The target is a bacterial DUF1858 domain-containing protein.

Target sequence: MQEPGETQPETSGTNKVNITKEMTTGEVTEKYPATREVFSKHFGKSCFDCPAFGTEDVNLACMMHNTDVEMFVSELIEAAQKELDSKAS

Starting nanobody, numbered sequentially along its chain: QVQLQESGGGLVQPGGSLRLSCAASGSTISGNIVGWYRQAPGKQREPVAISKASGPPLYAEPVKGRFTISRDNAQNKVYLQMNSLKPEDTAVYYCWLLDARRRAESWGQGTQVTVSS

This is the structural model for those sequences.
């Protein structure tokens, strides 16, 4: 019986991470659950209990928490990409 | 059913000033987060100035020291005083309200601000 050779990588994925500062904090954390750790790291775990969480956009959230939005979005993308890469292996 | 109506936009020369007003109805601004976003041509909408229910207002870095947000809870209005205007401030300015109790946001239809010689 022939082995199913390694003819080509079928799970070679395209980059599907789509995170922008205009997305809501709810959209980001629902689509990319790993990003919740980034929110906890910079805003504290209590941020999820804030009435605005989920509805406010990432840009506003960063402004309210005195956080550099470009750095924050970069970390969100890194966390989401790491989660996607772990599923692809 | 919160309704927000902006006014005060227009054409102004660089270095000039404009005062935007936002009249709210259907909800009180007292106790809520209110403010202004803007969308420049070819760019995405961004927050400009935010008045929280308590504490000092917040400003986007490009407008600090030039723009001042204020509110009048009795008349249910929000204002944006824009001084030292620059061409890069050209955008549609939107009044915005986040109702903390309902966890819902509302947007005005926008007022055009054009800074041009």
């Amino acid at each position: 019986m022939q082995e199913p050779g390694e003819t080509q990588p079928e799970t070679s994925g395209t980059n599907k991470v789509n995170i922008t500062k205009e997305m809501t904090t709810g959209e980001v954390t629902e689509k990319y659950p790993a990003t919740r750790e980034v929110f906890s790291k910079h805003f504290g775990k209590s941020c999820f209990d804030c009435p605005a969480f989920g509805t406010e956009d990432v840009n506003l959230a960063c402004m309210m928490h005195n956080t550099d939005v470009e750095m924050f979005v970069s970390e969100l993308i890194e966390a989401a990409q790491k989660e996607l890469d772990s599923k692809a292996s | 059913q919160v309704q927000l109506q902006e006014s005060g936009g227009g054409l102004v020369q660089p270095g000039g000033s404009l005062r935007l007003s936002c009249a709210a109805s259907g909800s009180t601004i007292s106790g809520n987060i209110v403010g202004w976003y803007r969308q420049a041509p070819g760019k995405q909408r961004e927050p400009v100035a935010i008045s929280k229910a308590s504490g000092p207002p917040l400003y986007a870095e490009p407008v600090k020291g030039r723009f001042t947000i204020s509110r009048d809870n009795a008349q249910n209005k929000v204002y944006l005083q824009m001084n030292s205007l620059k061409p890069e401030d050209t955008a549609v300015y939107y009044c915005w309200l986040l109702d903390a109790r309902r966890r819902a946001e509302s947007w005005g239809q926008g007022t055009q601000v054009t800074v041009s010689s």

Every structure and binding outcome here is a prediction drawn from a modelled interface, not a measurement.

## Variant 1: L98V

Predicted affinity after L98V stands far below that of the running best, the starting design. In the binder's CDR3, L98 rests against A52 and T55 in a target loop; with valine there, the binder cannot be placed reliably. Valine is shorter and branches closer to the backbone, so it probably fails to reach this loop. L98 stays.

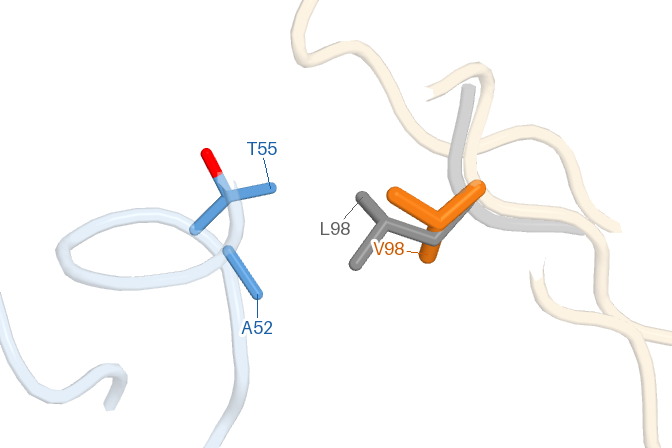
L98V overlaid on the earlier design's pose, with the old side chain in gray, the new one in orange and target residues A52 and T55 in blue. In every panel, a dashed line is a polar contact in that particular model; the description keeps to bonds found in a majority of the models.

## Variant 2: Y59F

Following Y59F, the modelled complex with the target is about equally stable. Y59, in the binder's CDR2, only grazes target M63, and phenylalanine does the same. The tyrosine hydroxyl therefore seems to contribute little to binding, and the mutation is not carried forward.

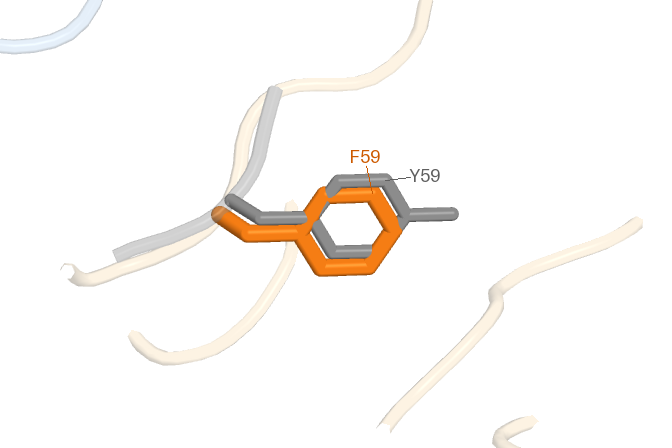
Y59F, with no target residue near enough to be drawn.

## Variant 3: A100L

If we introduce A100L, the prediction is tighter binding. Alanine at this CDR3 position meets only target P51, whereas leucine covers both P51 and A52. The proline ring and alanine methyl group offer a small nonpolar surface, which the longer side chain plausibly buries more fully. This variant becomes the running best.

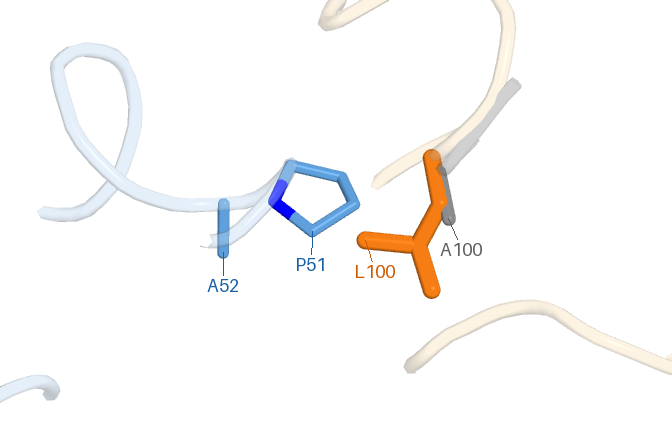
A100L beside target residues P51 and A52.

## Variant 4: L100V

Between L100V and the running best, the advantage in predicted binding goes to the running best. Valine keeps the contact with target P51 but gives up A52. Since both side chains are hydrophobic, the benefit of leucine appears to depend on its reach, and L100 is retained.

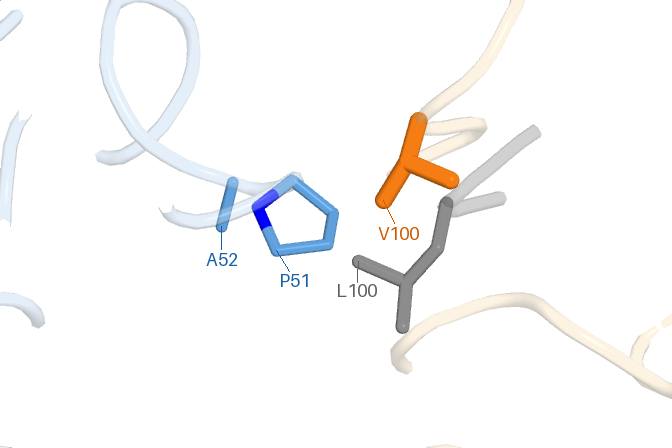
L100V beside target residues P51 and A52.

## Variant 5: L98Y and R103L

Together, L98Y and R103L leave the binder's predicted hold on the target far looser. In the running best, L98 lies against target A52 and T55, while R103, also in CDR3, forms a backbone hydrogen bond with T55. The variant has no dependable binding arrangement and is dropped. Tyrosine may crowd the target loop, but the effects of the two mutations cannot be separated.

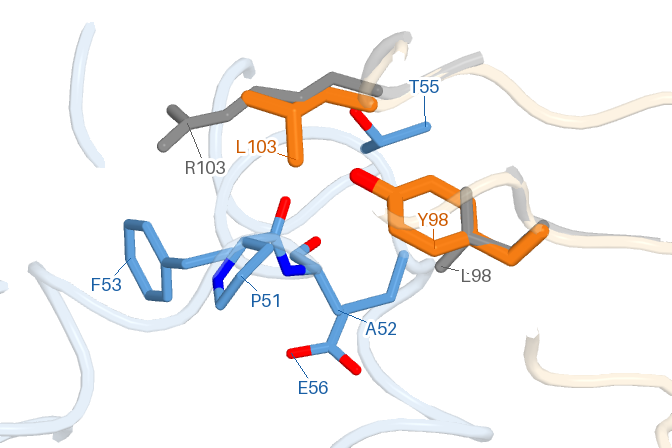
L98Y and R103L overlaid on the earlier pose, with target residues P51, A52, F53, T55 and E56.

## Variant 6: Y59H and R103D

The form of the binder carrying Y59H and R103D is predicted to grip the target far less tightly. Histidine, like tyrosine, merely brushes target M63. Aspartate at 103 loses the backbone hydrogen bond to target T55 and makes only glancing contact with P51 and T55. This points toward the charge reversal in CDR3, although neither mutation is isolated. Neither is kept.

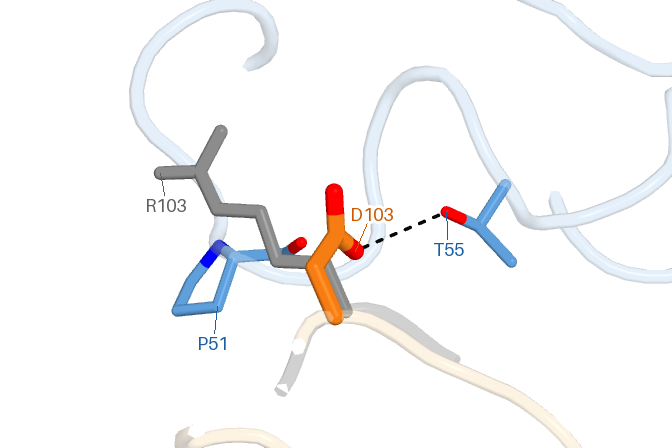
R103D beside target residues P51 and T55.

## Variant 7: I50V

Computed affinity after I50V stands below that of the running best. Both side chains at this CDR2 position contact the target's helical residues L60 and M63. Elsewhere, binder L58 loses its contact with M63, while framework Q44 gains a hydrogen bond to target E22. Removing one carbon may loosen the hydrophobic packing by more than the new bond repays. I50 stays.

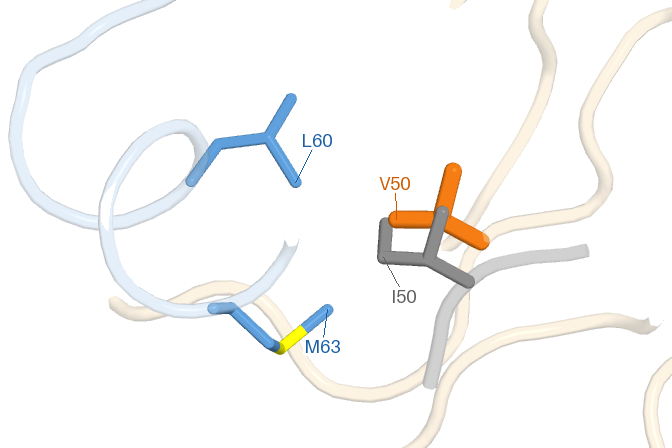
I50V beside target residues L60 and M63.

## Variant 8: L98W

Following L98W, the complex is predicted to be far less stable. Where leucine fits against target A52 and T55, tryptophan leaves the binder without a credible placement, perhaps because the indole is too bulky. Taken with L98V, this suggests that the site demands a particular size and shape as well as hydrophobicity. The running best is unchanged.

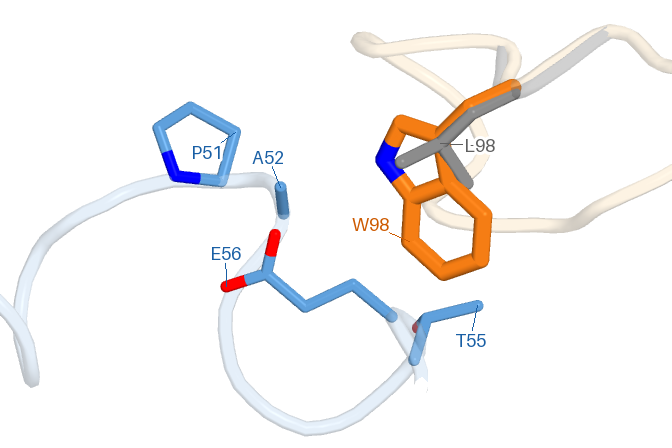
L98W overlaid on the earlier pose, with target residues P51, A52, T55 and E56.

## Variant 9: L100F and R101G

If we introduce L100F and R101G, we can expect much looser binding. Beforehand, L100 covers target P51 and A52, and its CDR3 neighbour R101 has no persistent target contact; afterwards, no reliable complex emerges. A poorly fitting ring or the added flexibility of glycine could be responsible, and the pair is discarded.

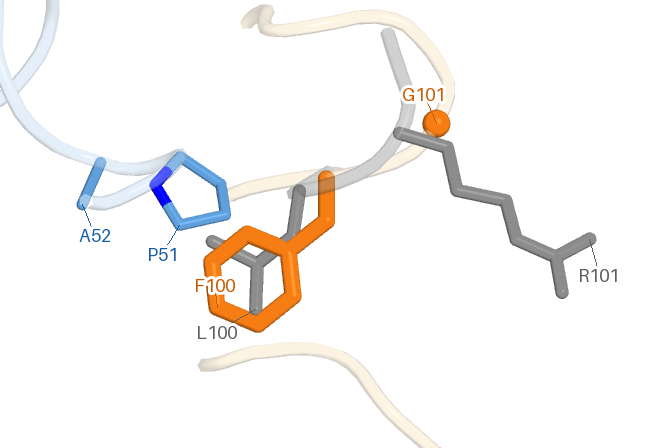
L100F and R101G overlaid on the earlier pose, with target residues P51 and A52.

## Variant 10: L100F

With L100F alone set against the running best, predicted binding strongly favors the running best. The binder again lacks a trustworthy placement, even with R101 intact, so phenylalanine is sufficient for a large loss. Its rigid, flat ring probably cannot settle over target P51 and A52 as leucine does. L100 remains.

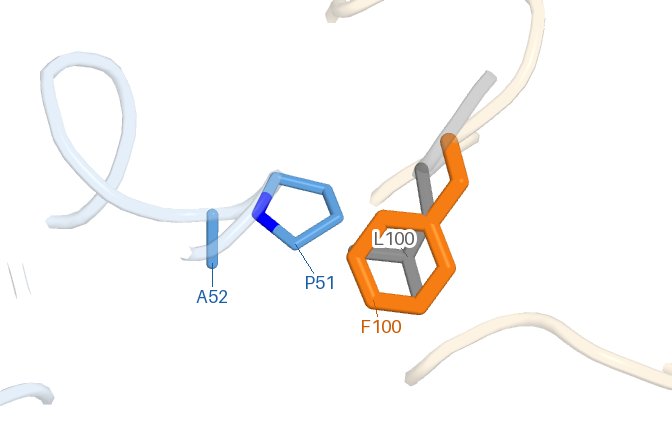
L100F overlaid on the earlier pose, with target residues P51 and A52.

## Variant 11: L100K

L100K leaves the modelled hold on the target looser than that of the running best. Lysine only skims target P51 and loses leucine's contact with A52. It has ample length, but its charged tip presumably prefers water to this nonpolar patch. The mutation is not adopted.

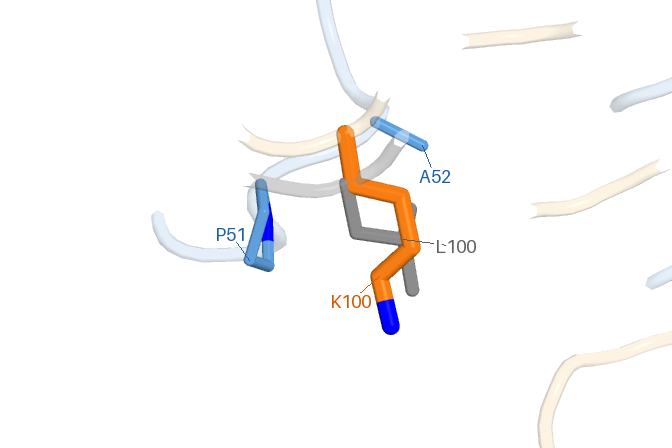
L100K beside target residues P51 and A52.

## Variant 12: L58V

The L58V form of the binder is predicted to grip the target more tightly. Valine preserves this CDR2 position's contacts with target M63 and M64. Binder K52 now also lies against M64, although R103 loses its backbone hydrogen bond to target T55. The smaller side chain may let CDR2 settle more snugly against the two flexible methionines. V58 joins L100 in the running best.

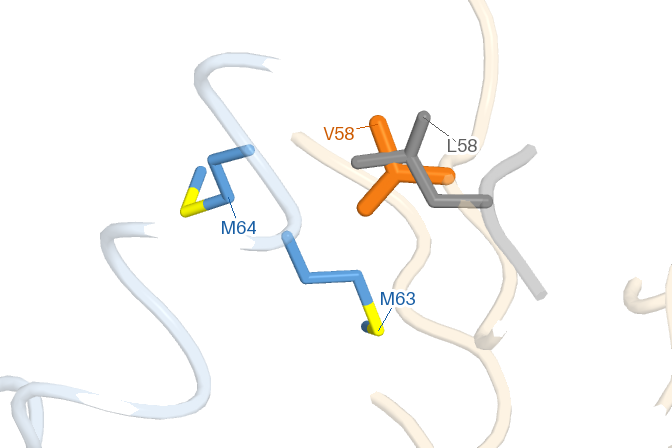
L58V beside target residues M63 and M64.

## Variant 13: R103Y

Predicted affinity after R103Y stands below that of the running best. Arginine here makes only marginal contact with target P51, F53 and T55, whereas tyrosine sits against P51. That firmer contact does not explain the loss, though arginine's charge or flexibility may matter. R103 is kept.

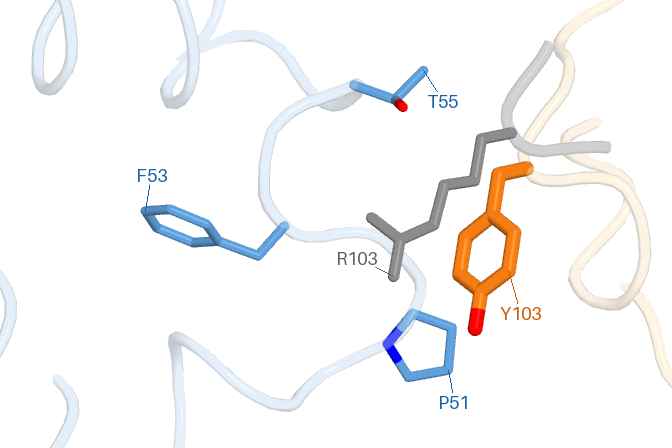
R103Y beside target residues P51, F53 and T55.

## Variant 14: L98V

Following L98V, now made alongside V58 and L100, the modelled complex is far less stable. Leucine's contacts with target A52 and T55 once more give way to an uncertain placement. The gains elsewhere evidently do not relieve the need for leucine's shape at this position, and L98 stays.

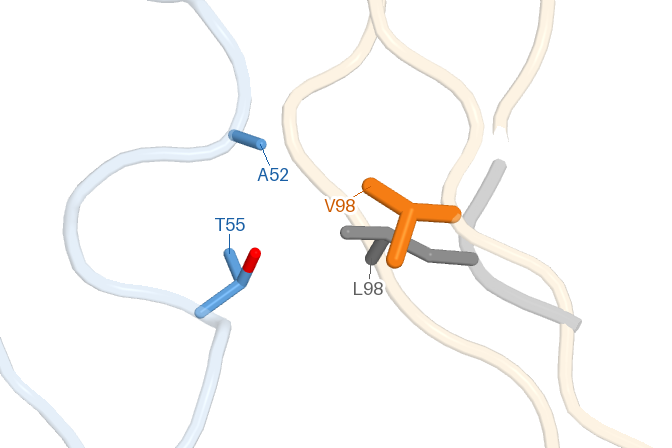
L98V with target residues A52 and T55.

## Variant 15: L100M

If we introduce L100M, predicted binding holds roughly steady. Methionine keeps the contact with target P51 and loses A52, while binder R103 gains a contact with P51. These changes may offset each other, with the flexible, uncharged methionine still suiting the nonpolar surface. The running best retains leucine.

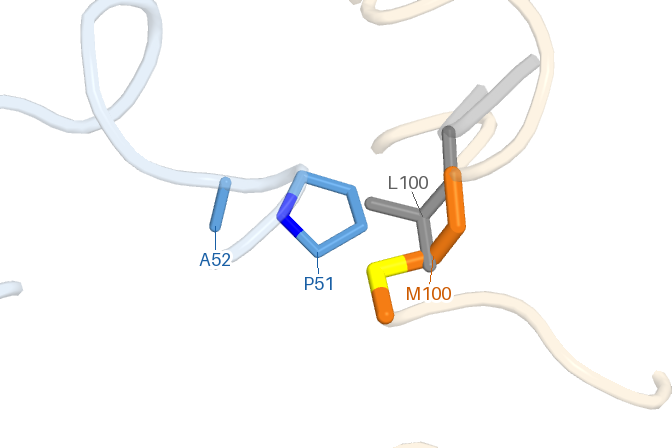
L100M beside target residues P51 and A52.

## Variant 16: V58W

Between V58W and the running best, the predicted advantage lies with the running best by a wide margin. Valine nestles against target M63 and M64, but tryptophan yields no convincing bound structure. Together with the gain from L58V, this suggests that room beside the target helix is limited. V58 remains.

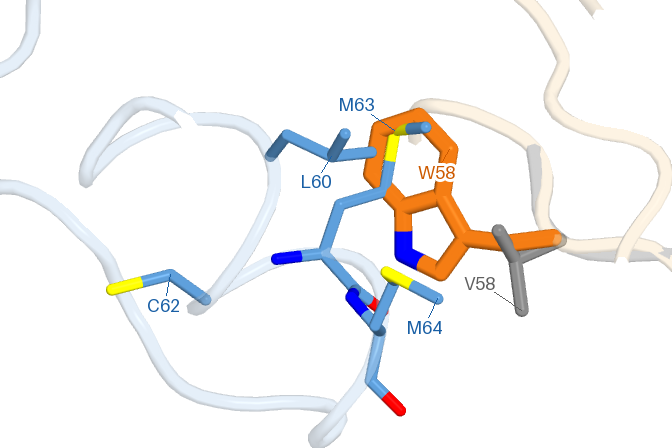
V58W overlaid on the earlier pose, with target residues L60, C62, M63 and M64.

## Variant 17: V58L and L100M

V58L and L100M leave the binder's computed hold on the target far looser. L58 still contacts target M63 and M64, but M100 loses target A52, and framework P47 loses target L60. Binder R103 gains a contact with P51 and a backbone hydrogen bond to T55, apparently without compensating. Undoing L58V probably accounts for part of the loss, since L100M alone is about neutral, though the mutations may interact. Neither is kept.

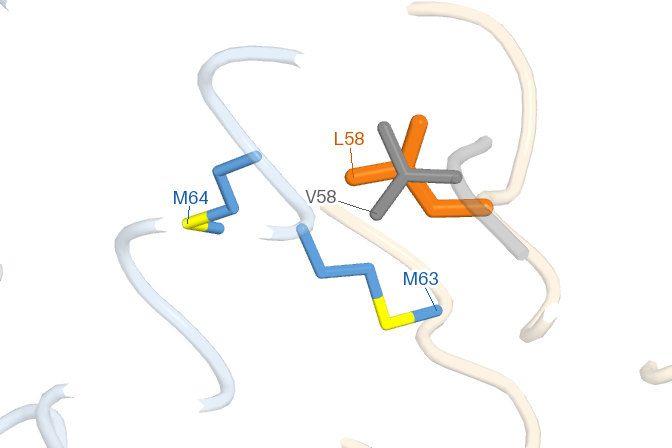
V58L beside target residues M63 and M64.

## Variant 18: Y59W and E105D

The form carrying Y59W and E105D is predicted to grip the target more tightly. Tryptophan at 59, like tyrosine, hardly reaches target M63. In CDR3, E105 has no lasting target contact, whereas the shorter aspartate rests against T55. Binder R103 regains its backbone hydrogen bond to T55, and I33 in CDR1 meets target M64, while binder I50 loses M63. The contacts point toward D105, but this pair alone cannot assign the credit. Both mutations enter the running best.

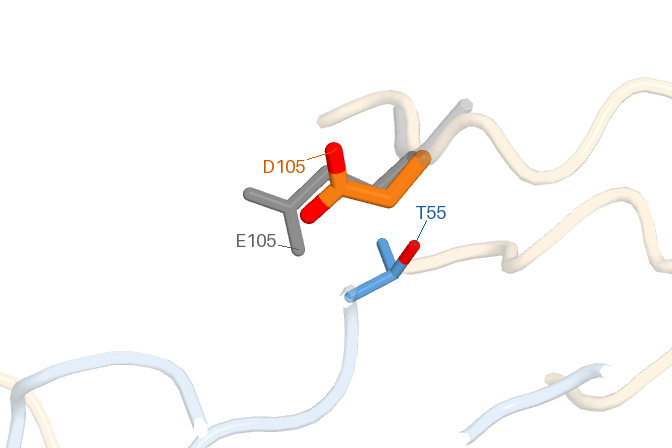
E105D beside target residue T55.

## Variant 19: D105E

Modelled affinity after D105E stands below that of the running best. Restoring glutamate removes this position's contact with target T55 while leaving W59 in place, which isolates a contribution from aspartate. The two acids carry the same charge, so the shorter chain probably fits better beside the threonine. D105 is retained.

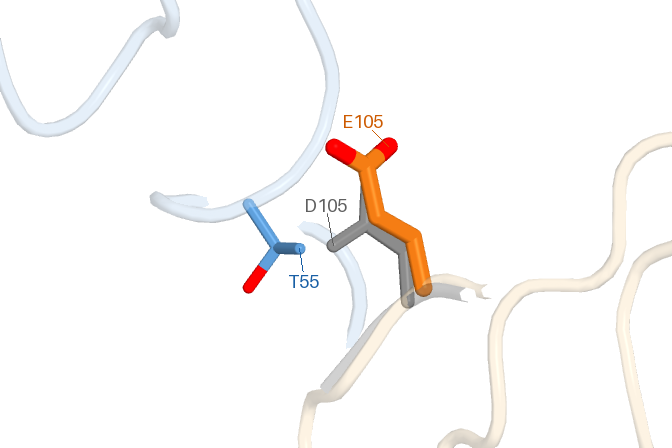
D105E beside target residue T55.

## The resulting design and its interface

The best design overall is variant 18, which carries L58V, Y59W, A100L and E105D. It is predicted to bind far better than the starting design, with moderate confidence in the modelled interface.

Final sequence: QVQLQESGGGLVQPGGSLRLSCAASGSTISGNIVGWYRQAPGKQREPVAISKASGPPVWAEPVKGRFTISRDNAQNKVYLQMNSLKPEDTAVYYCWLLDLRRRADSWGQGTQVTVSS

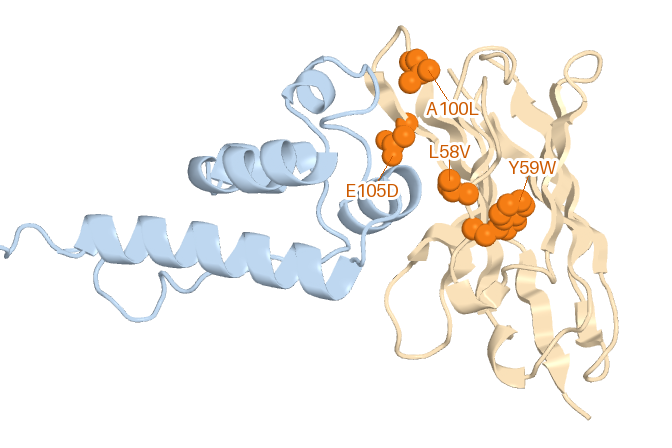
The whole final complex, with the target in pale blue, the binder in pale orange and the side chains that differ from the start as orange spheres.

The predictions favor a binder that engages two target surfaces with closely sized side chains. At the loop bearing target P51, A52 and T55, they favor leucine at binder positions 98 and 100. Every replacement tried at 98, smaller or aromatic, comes with a large loss. Position 100 tolerates methionine alongside V58, but fares worse with alanine, valine or lysine, and far worse with phenylalanine. Near target T55, aspartate is preferred to glutamate at binder position 105, and no variant that replaces R103 improves on it.

At the helical surface bearing target N59, L60, M63 and M64, the predictions favor a compact valine at binder position 58 and isoleucine at 50; enlarging the first or trimming the second is best avoided. Binder I33, P47, K52 and W96 complete this patch, while framework Y37 hydrogen-bonds to target D57 and Q44 contacts target E22, although the preferences of these positions are untested. Binder position 59 is peripheral, and any separate benefit of tryptophan there is unresolved. Overall, the predictions favor aliphatic side chains of matched length at 50, 58, 98 and 100, and disfavor aromatic bulk at 58, 98 and 100.